# A minibinder against a bacterial TNase-like protein, one design at a time

We begin with an 85-residue minibinder that lays a helix across its target and pairs one of its own strands with a target strand. The target is a bacterial TNase-like domain-containing protein. Every structure and every effect on binding here is computed, and none is measured.

Target: MMTDSRATSILSGRITHVRDGDTFEVNGVPVRISALDCPENSTTAGQKVTRFAKQFKGKQATCELTGAKTYDRVVGYCSINGKDFAQTMMDKTSCKLWTKYDVWNRY

Starting design: VPFYYDDEEDIADFSPELRAPYRRLMRQFYQVLSLAPPNGRTTATIRNRRTGRTGTYFYDASRPRASIRRVRRAFRRWFRRNFLQ

In silico complex, binder last:
Amino acid sequence: MMTDSRATSILSGRITHVRDGDTFEVNGVPVRISALDCPENSTTAGQKVTRFAKQFKGKQATCELTGAKTYDRVVGYCSINGKDFAQTMMDKTSCKLWTKYDVWNRY
Amino acid sequence: VPFYYDDEEDIADFSPELRAPYRRLMRQFYQVLSLAPPNGRTTATIRNRRTGRTGTYFYDASRPRASIRRVRRAFRRWFRRNFLQ
């Protein structure tokens, strides 16, 4: 029985800043998007992806937090207006699935 | 004063299988609070994944002790209603 999956934390709020294609801030809290791997912002491809992601600044996001932690971010699966953000980025940009970090097997 | 308190007394009556989920969610809340801007306000929501029932709680990072006390009380009450009854 998987008791640790019985309840999950949800962070909801406005996207107040977009750091890059797979990281944005929700009410100032940095969220790394689970399973999403975008080109680095130091590259032309990464800058293009980041510009695309910036259109979502100001939008309401709902993020289910996985409990995984990096040193400066929480990790989660986020939706914007009912649409999955990672799926949108993989469909519309050069971002790709990082299966190793798809801990809930959503993709 | 830290962002969190010892929760042993709050959940002493929880079964062992419920203590770990409660502590995990409280640690996630502490993590969110520690990463929020110092004057930030936001919500913490938890969802029962089987029933879909949710509890939504507000916190204010500029007043972390008061926010932690409110969230602890609300989460404990929500857990009891959703898992111990």

The binder's second helix presents Leu25, Gln28, Gln31, Val32 and Leu35, and Pro37 follows in a loop. On its first strand, Thr45 and Arg47 form backbone hydrogen bonds with target Ile10 and Thr8. Binder Arg49 and Phe83 meet the target's N-terminal stretch around Arg6 and Ala7. We compare each new design with the working design, meaning the best one so far.

## The second helix and the loop beyond it

Our first design combines Leu35→Ile and Arg47→Glu, and it is far less likely to bind, by the model. Originally, Leu35 rests against target Asp72 and Arg73, while Arg47 forms a salt bridge with target Glu64. The variant cannot be placed reliably, so we have no new contacts to inspect. Two facing glutamates could repel, and isoleucine's branching could fit poorly, but this design cannot separate those effects.

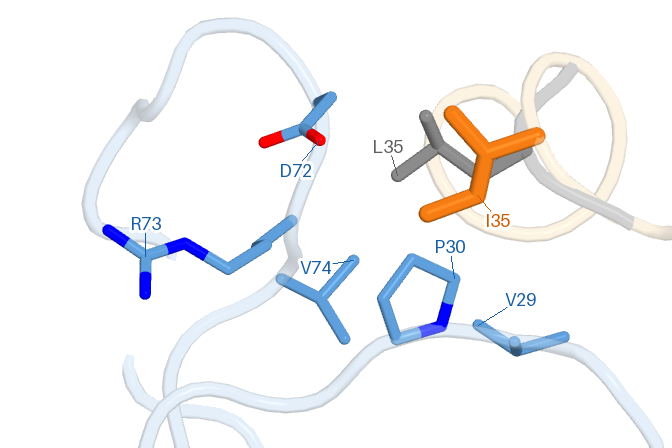
Leu35→Ile near target Asp72 and Arg73, with the old side chain gray, the new one orange and target residues blue. These views use one predicted model apiece and draw its polar contacts as dashes; a bond that most other predictions lack is treated as absent in the text.

With Pro37→Leu, predicted affinity is far lower. Proline sits against target Gly28, whereas the leucine variant has no dependable position on the target. Proline's compact ring may suit that close approach while also restraining the binder's loop.

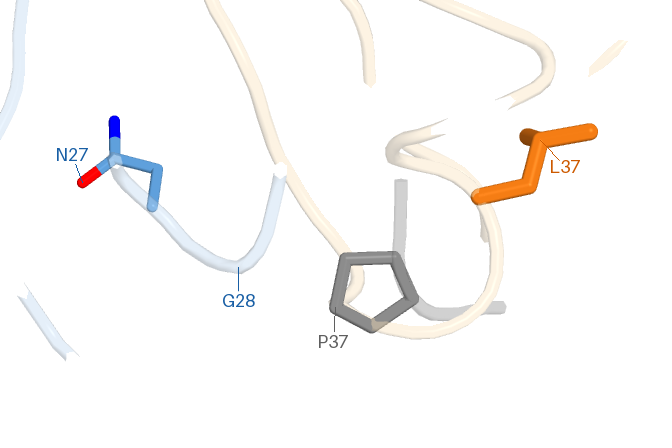
Pro37→Leu, overlaid on the earlier design's pose, beside target Asn27 and Gly28.

Leu25→Tyr together with Val32→Asn comes out far behind in the prediction. Leu25 lies along target Ala7, Thr8 and Ser9, and Val32 meets target Val29. After the change, the arrangement of the complex is uncertain. A bulky ring could crowd the first site, or a polar amide could spoil the hydrophobic contact at the second.

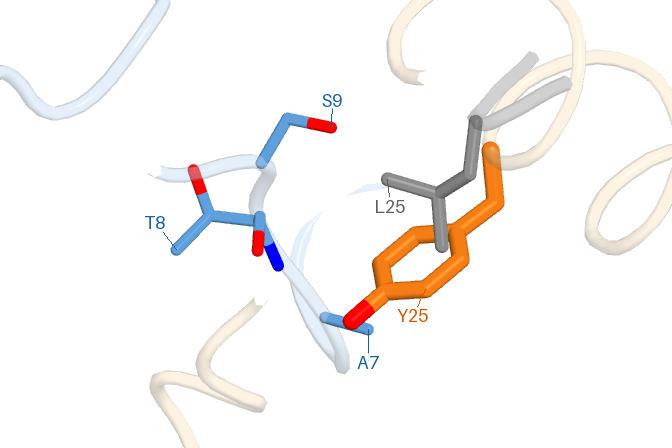
Leu25→Tyr, overlaid on the earlier design's pose, beside target Ala7, Thr8 and Ser9.

## The paired strand and its neighbours

Now take Thr45→Ser, which leaves predicted affinity about the same. Both residues touch target Ile10 and share a backbone hydrogen bond with it, so threonine's extra methyl group seems dispensable. We stay with the starting design.

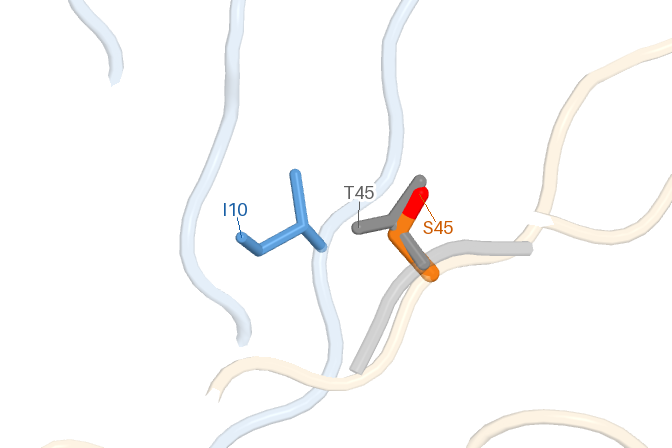
Thr45→Ser next to target Ile10.

Arg50→Gln comes out roughly level in the prediction and is not kept. The arginine only grazes target Arg6, and glutamine makes no lasting contact, which suggests a peripheral position. Elsewhere, binder Gln31 trades its contact with target Lys69 for hydrogen bonds to the backbone of target Thr70 and Arg73.

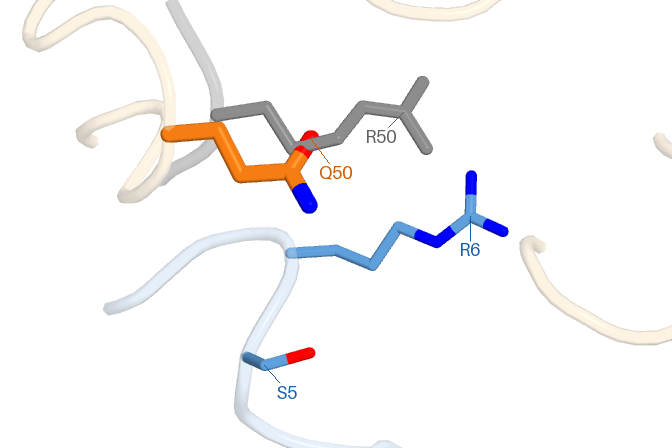
Arg50→Gln near target Ser5 and Arg6.

## The helix beside the target's N-terminal stretch

The design carrying Phe29→Met is predicted to bind worse. Neither side chain stays in touch with the target, and binder Gln31 even gains a hydrogen bond to the backbone of target Ala68. The contacts do not explain this result.

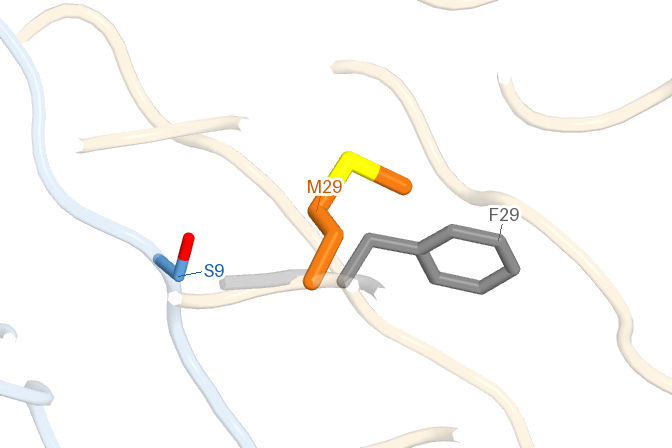
Phe29→Met, shown with target Ser9.

Pro21→Gln comes out far ahead in the prediction. Proline touches target Thr3, while glutamine lies against target Ser5 and Arg6 and hydrogen-bonds to the latter's backbone. Binder Arg24 also gains a hydrogen bond to target Ser5, and binder Gln31 exchanges its contact with target Lys69 for a bond to the backbone of target Arg73.

Why might this help? Glutamine's amide can pair with a loop's exposed backbone, which proline's ring cannot do, and glutamine is generally easier to fit into a helix. This becomes our working design.

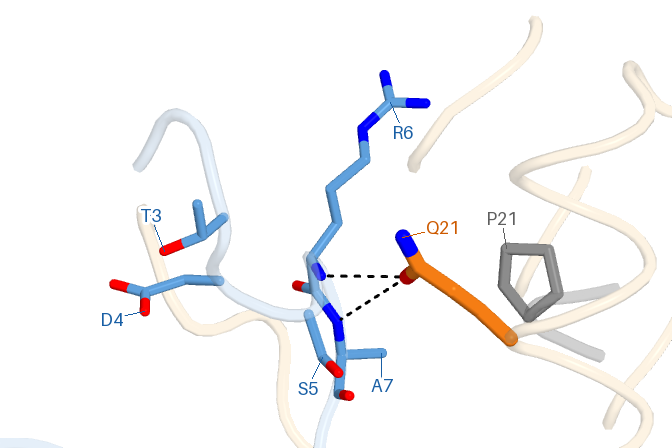
Pro21→Gln alongside the target stretch from Thr3 to Ala7.

## Along the strand and across the helix face

Adding Ile46→Tyr makes little difference to predicted binding. Isoleucine brushes target Thr8 and Ser9, while tyrosine settles against that serine, and binder Leu18 picks up target Arg6. Extra contact does not necessarily mean higher predicted affinity, and the tyrosine is left out.

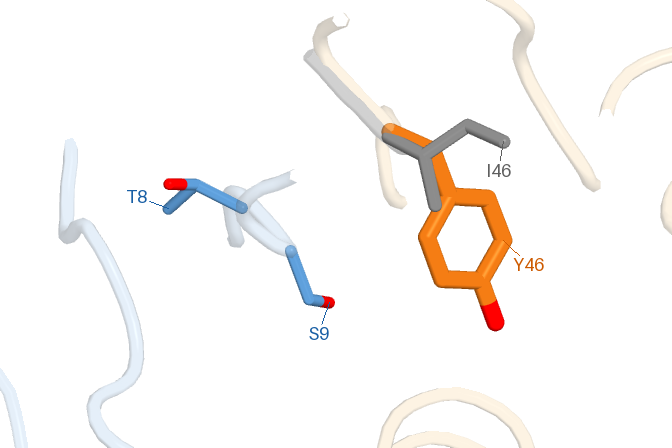
Ile46→Tyr beside target Thr8 and Ser9.

With Leu35→Ser, the binder is predicted to bind far worse. In the working design, leucine spans target Pro30, Asp72 and Arg73. Serine touches only target Val29 and Pro30, and binder Gln31 loses its hold on target Arg73 and Val74. A small polar side chain probably cannot fill this site, and a new hydrogen bond from binder Gln28 to target Ser9 evidently does not compensate.

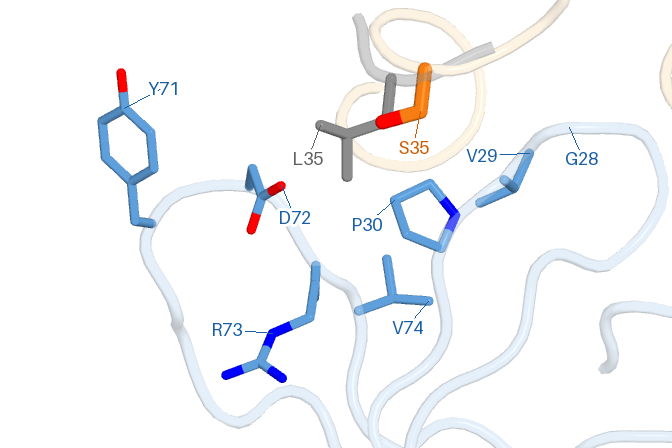
Leu35→Ser among target Val29, Pro30, Asp72, Arg73 and Val74.

Gln31→Arg is about as likely to bind as the working design, by the model. Both side chains touch target Val74. Glutamine bonds to the target backbone at Arg73, whereas arginine bonds to it at Thr70 and Tyr71 and leans on that tyrosine. One arrangement seems to substitute for the other, and we keep glutamine.

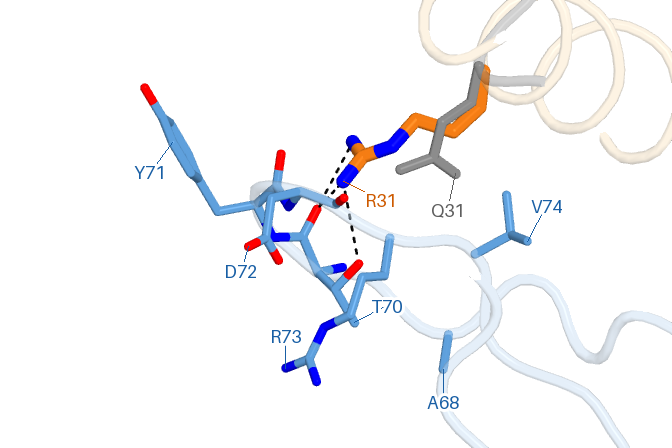
Gln31→Arg near target Thr70, Tyr71, Arg73 and Val74.

For Ile46→Thr, predicted affinity is higher. Isoleucine's faint contact with target Thr8 and Ser9 shrinks to Thr8 alone, which hardly explains the gain. Elsewhere, binder Thr42 now touches and hydrogen-bonds to target Asn27, while binder Arg24 loses its bond to target Ser5 and binder Leu25 leaves target Thr8. The benefit may be indirect, through how the strand sits. We carry Thr46 forward with Gln21.

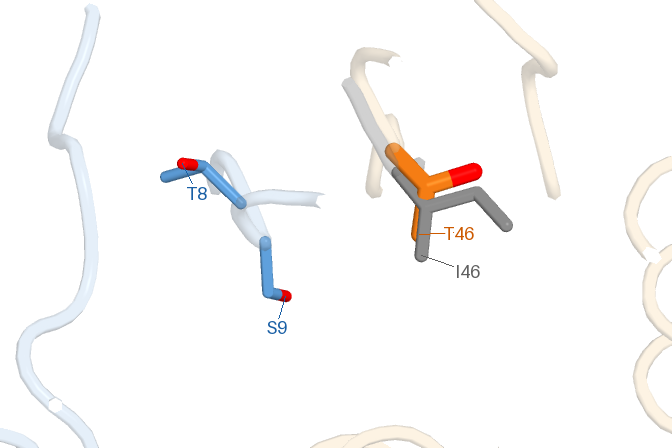
Ile46→Thr beside target Thr8 and Ser9.

## The flanks of the interface

On the third helix, Phe83→Leu comes out behind in the prediction. Phenylalanine covers target Arg6 and Ala7, but leucine reaches only the alanine. A flat aromatic ring may be the better surface for arginine to lie against. Meanwhile, binder Leu25 regains target Thr8, and binder Leu35 loses target Pro30.

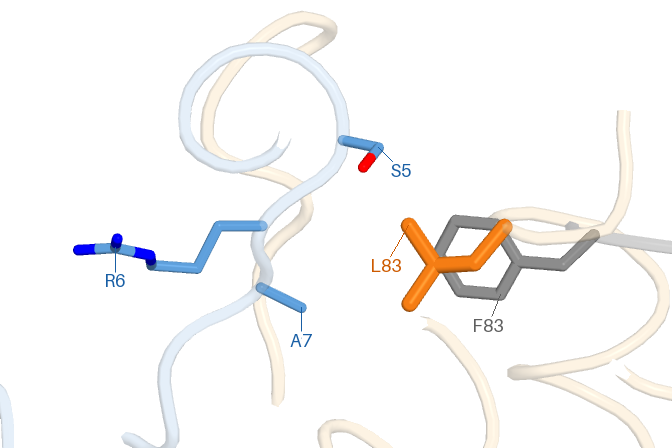
Phe83→Leu near target Ser5, Arg6 and Ala7.

Pro37→Ser makes the design less likely to bind, by the model. Proline's contact with target Gly28 disappears, and serine finds no steady replacement. Since both a large nonpolar residue and a small polar one fall behind here, proline's shape or rigidity is probably what matters.

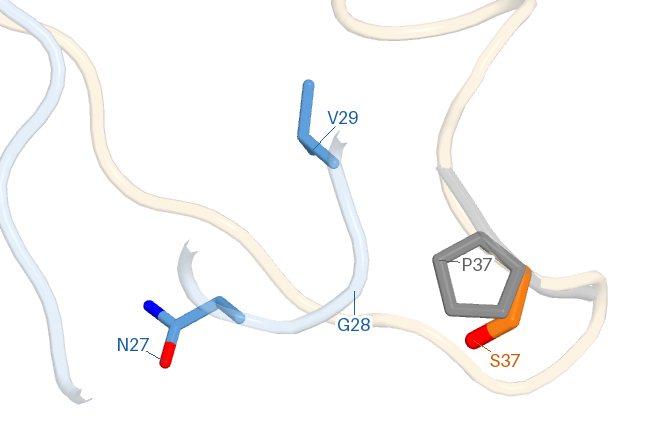
Pro37→Ser near target Asn27, Gly28 and Val29.

## The first strand and the neighbouring helix

Pair Thr42→Met with Arg47→Glu, and predicted affinity is lower. Methionine gives up threonine's contacts with target Leu11 and Asn27 for one with target Val29. Binder Glu47 retains the backbone bond to target Thr8 and the contact with Ile10, but puts a negative charge beside target Glu64 in place of the salt bridge.

Farther off, binder Glu17 loses its salt bridge to target Arg6, binder Gln21 leaves target Ser5, and binder Arg49 approaches the like-charged target Arg106. Repulsion between the glutamates fits both designs containing Glu47, although neither isolates it.

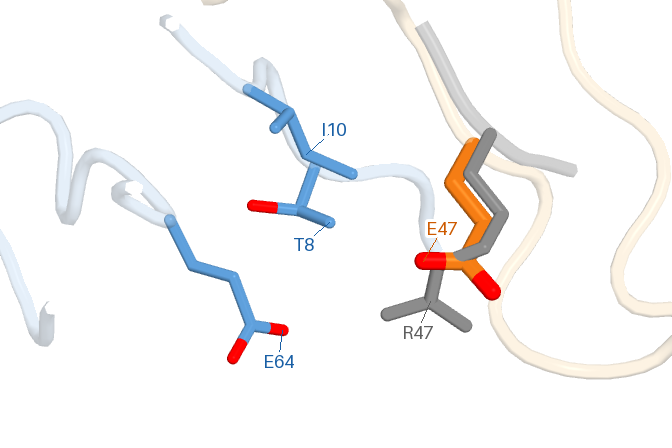
Arg47→Glu with target Thr8, Ile10 and Glu64.

The combination of Leu33→Phe and Ala44→Val is predicted to bind better. Position 33 has no consistent target contact before or after. Alanine skims target Ile10, and valine skims Ser9 as well. Binder Gln28 gains a hydrogen bond to target Ser9, while binder Thr42 lets go of target Asn27. The larger side chains might firm up the binder's own fold, but we cannot credit either one separately. Both join the working design.

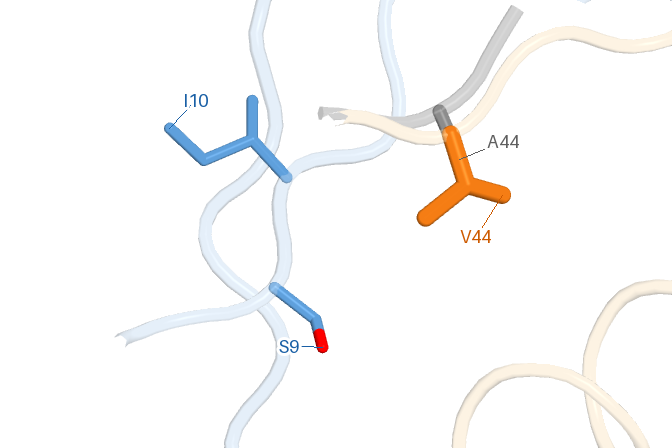
Ala44→Val beside target Ser9 and Ile10.

Gln31→Asp with Thr43→Pro leaves the prediction essentially unchanged. Glutamine here bonds to the backbone of target Ala68 and touches Val74, whereas aspartate rests against target Lys69. Position 43 remains only lightly in touch with the target, and binder Arg41 gains a backbone hydrogen bond to target Asn27. These shifts may be minor or may cancel, and neither mutation is kept.

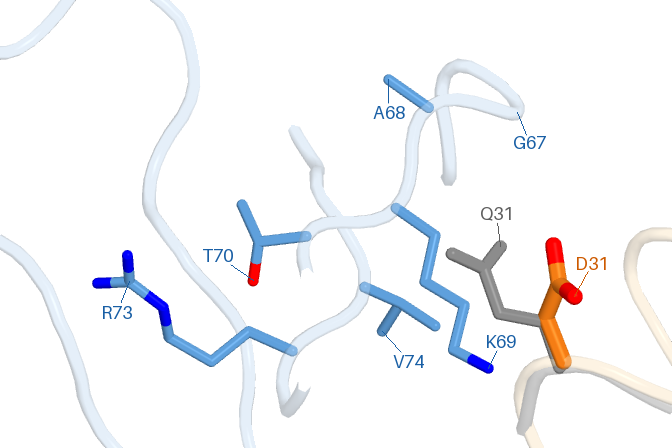
Gln31→Asp near target Ala68, Lys69 and Val74.

## The whole interface

The best design overall carries Pro21→Gln, Leu33→Phe, Ala44→Val and Ile46→Thr. It is predicted to bind far better than the start, and its interface is modelled with confidence.

Final design: VPFYYDDEEDIADFSPELRAQYRRLMRQFYQVFSLAPPNGRTTVTTRNRRTGRTGTYFYDASRPRASIRRVRRAFRRWFRRNFLQ

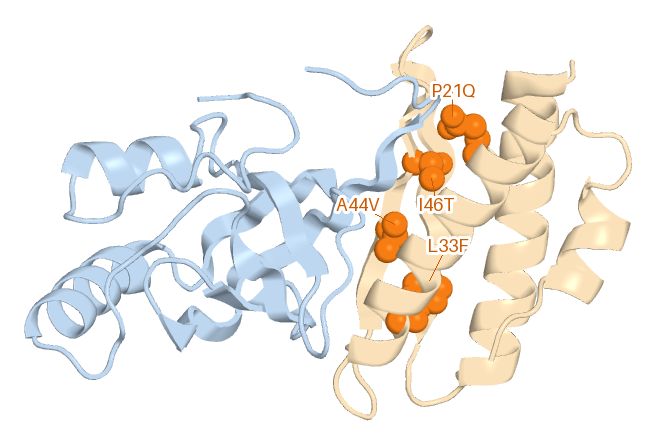
The final complex, with the target pale blue, the binder pale orange and side chains that differ from the start as orange spheres.

So what does this target want? Along its N-terminal stretch, the predictions favor a binder with glutamine at 21 to bond to exposed backbone and an aromatic ring at 83, with Glu17 and Arg49 adding contacts around target Arg6. On the strand, they favor backbone pairing through positions 45 and 47, and probably a positive charge at 47 facing target Glu64. Along the helix and its loop, they favor leucine at 35, proline at 37 and, judging from one paired change, aliphatic residues at 25 and 32.

Positions with little target contact matter too: the predictions prefer binder Phe29, Thr46, and Phe33 with Val44. Positions 31, 43, 45 and 50 tolerate the replacements tried. What the predictions suggest avoiding is proline at 21, a small polar residue at 35, the loss of the ring at 29, 37 or 83, and probably an acidic side chain at 47.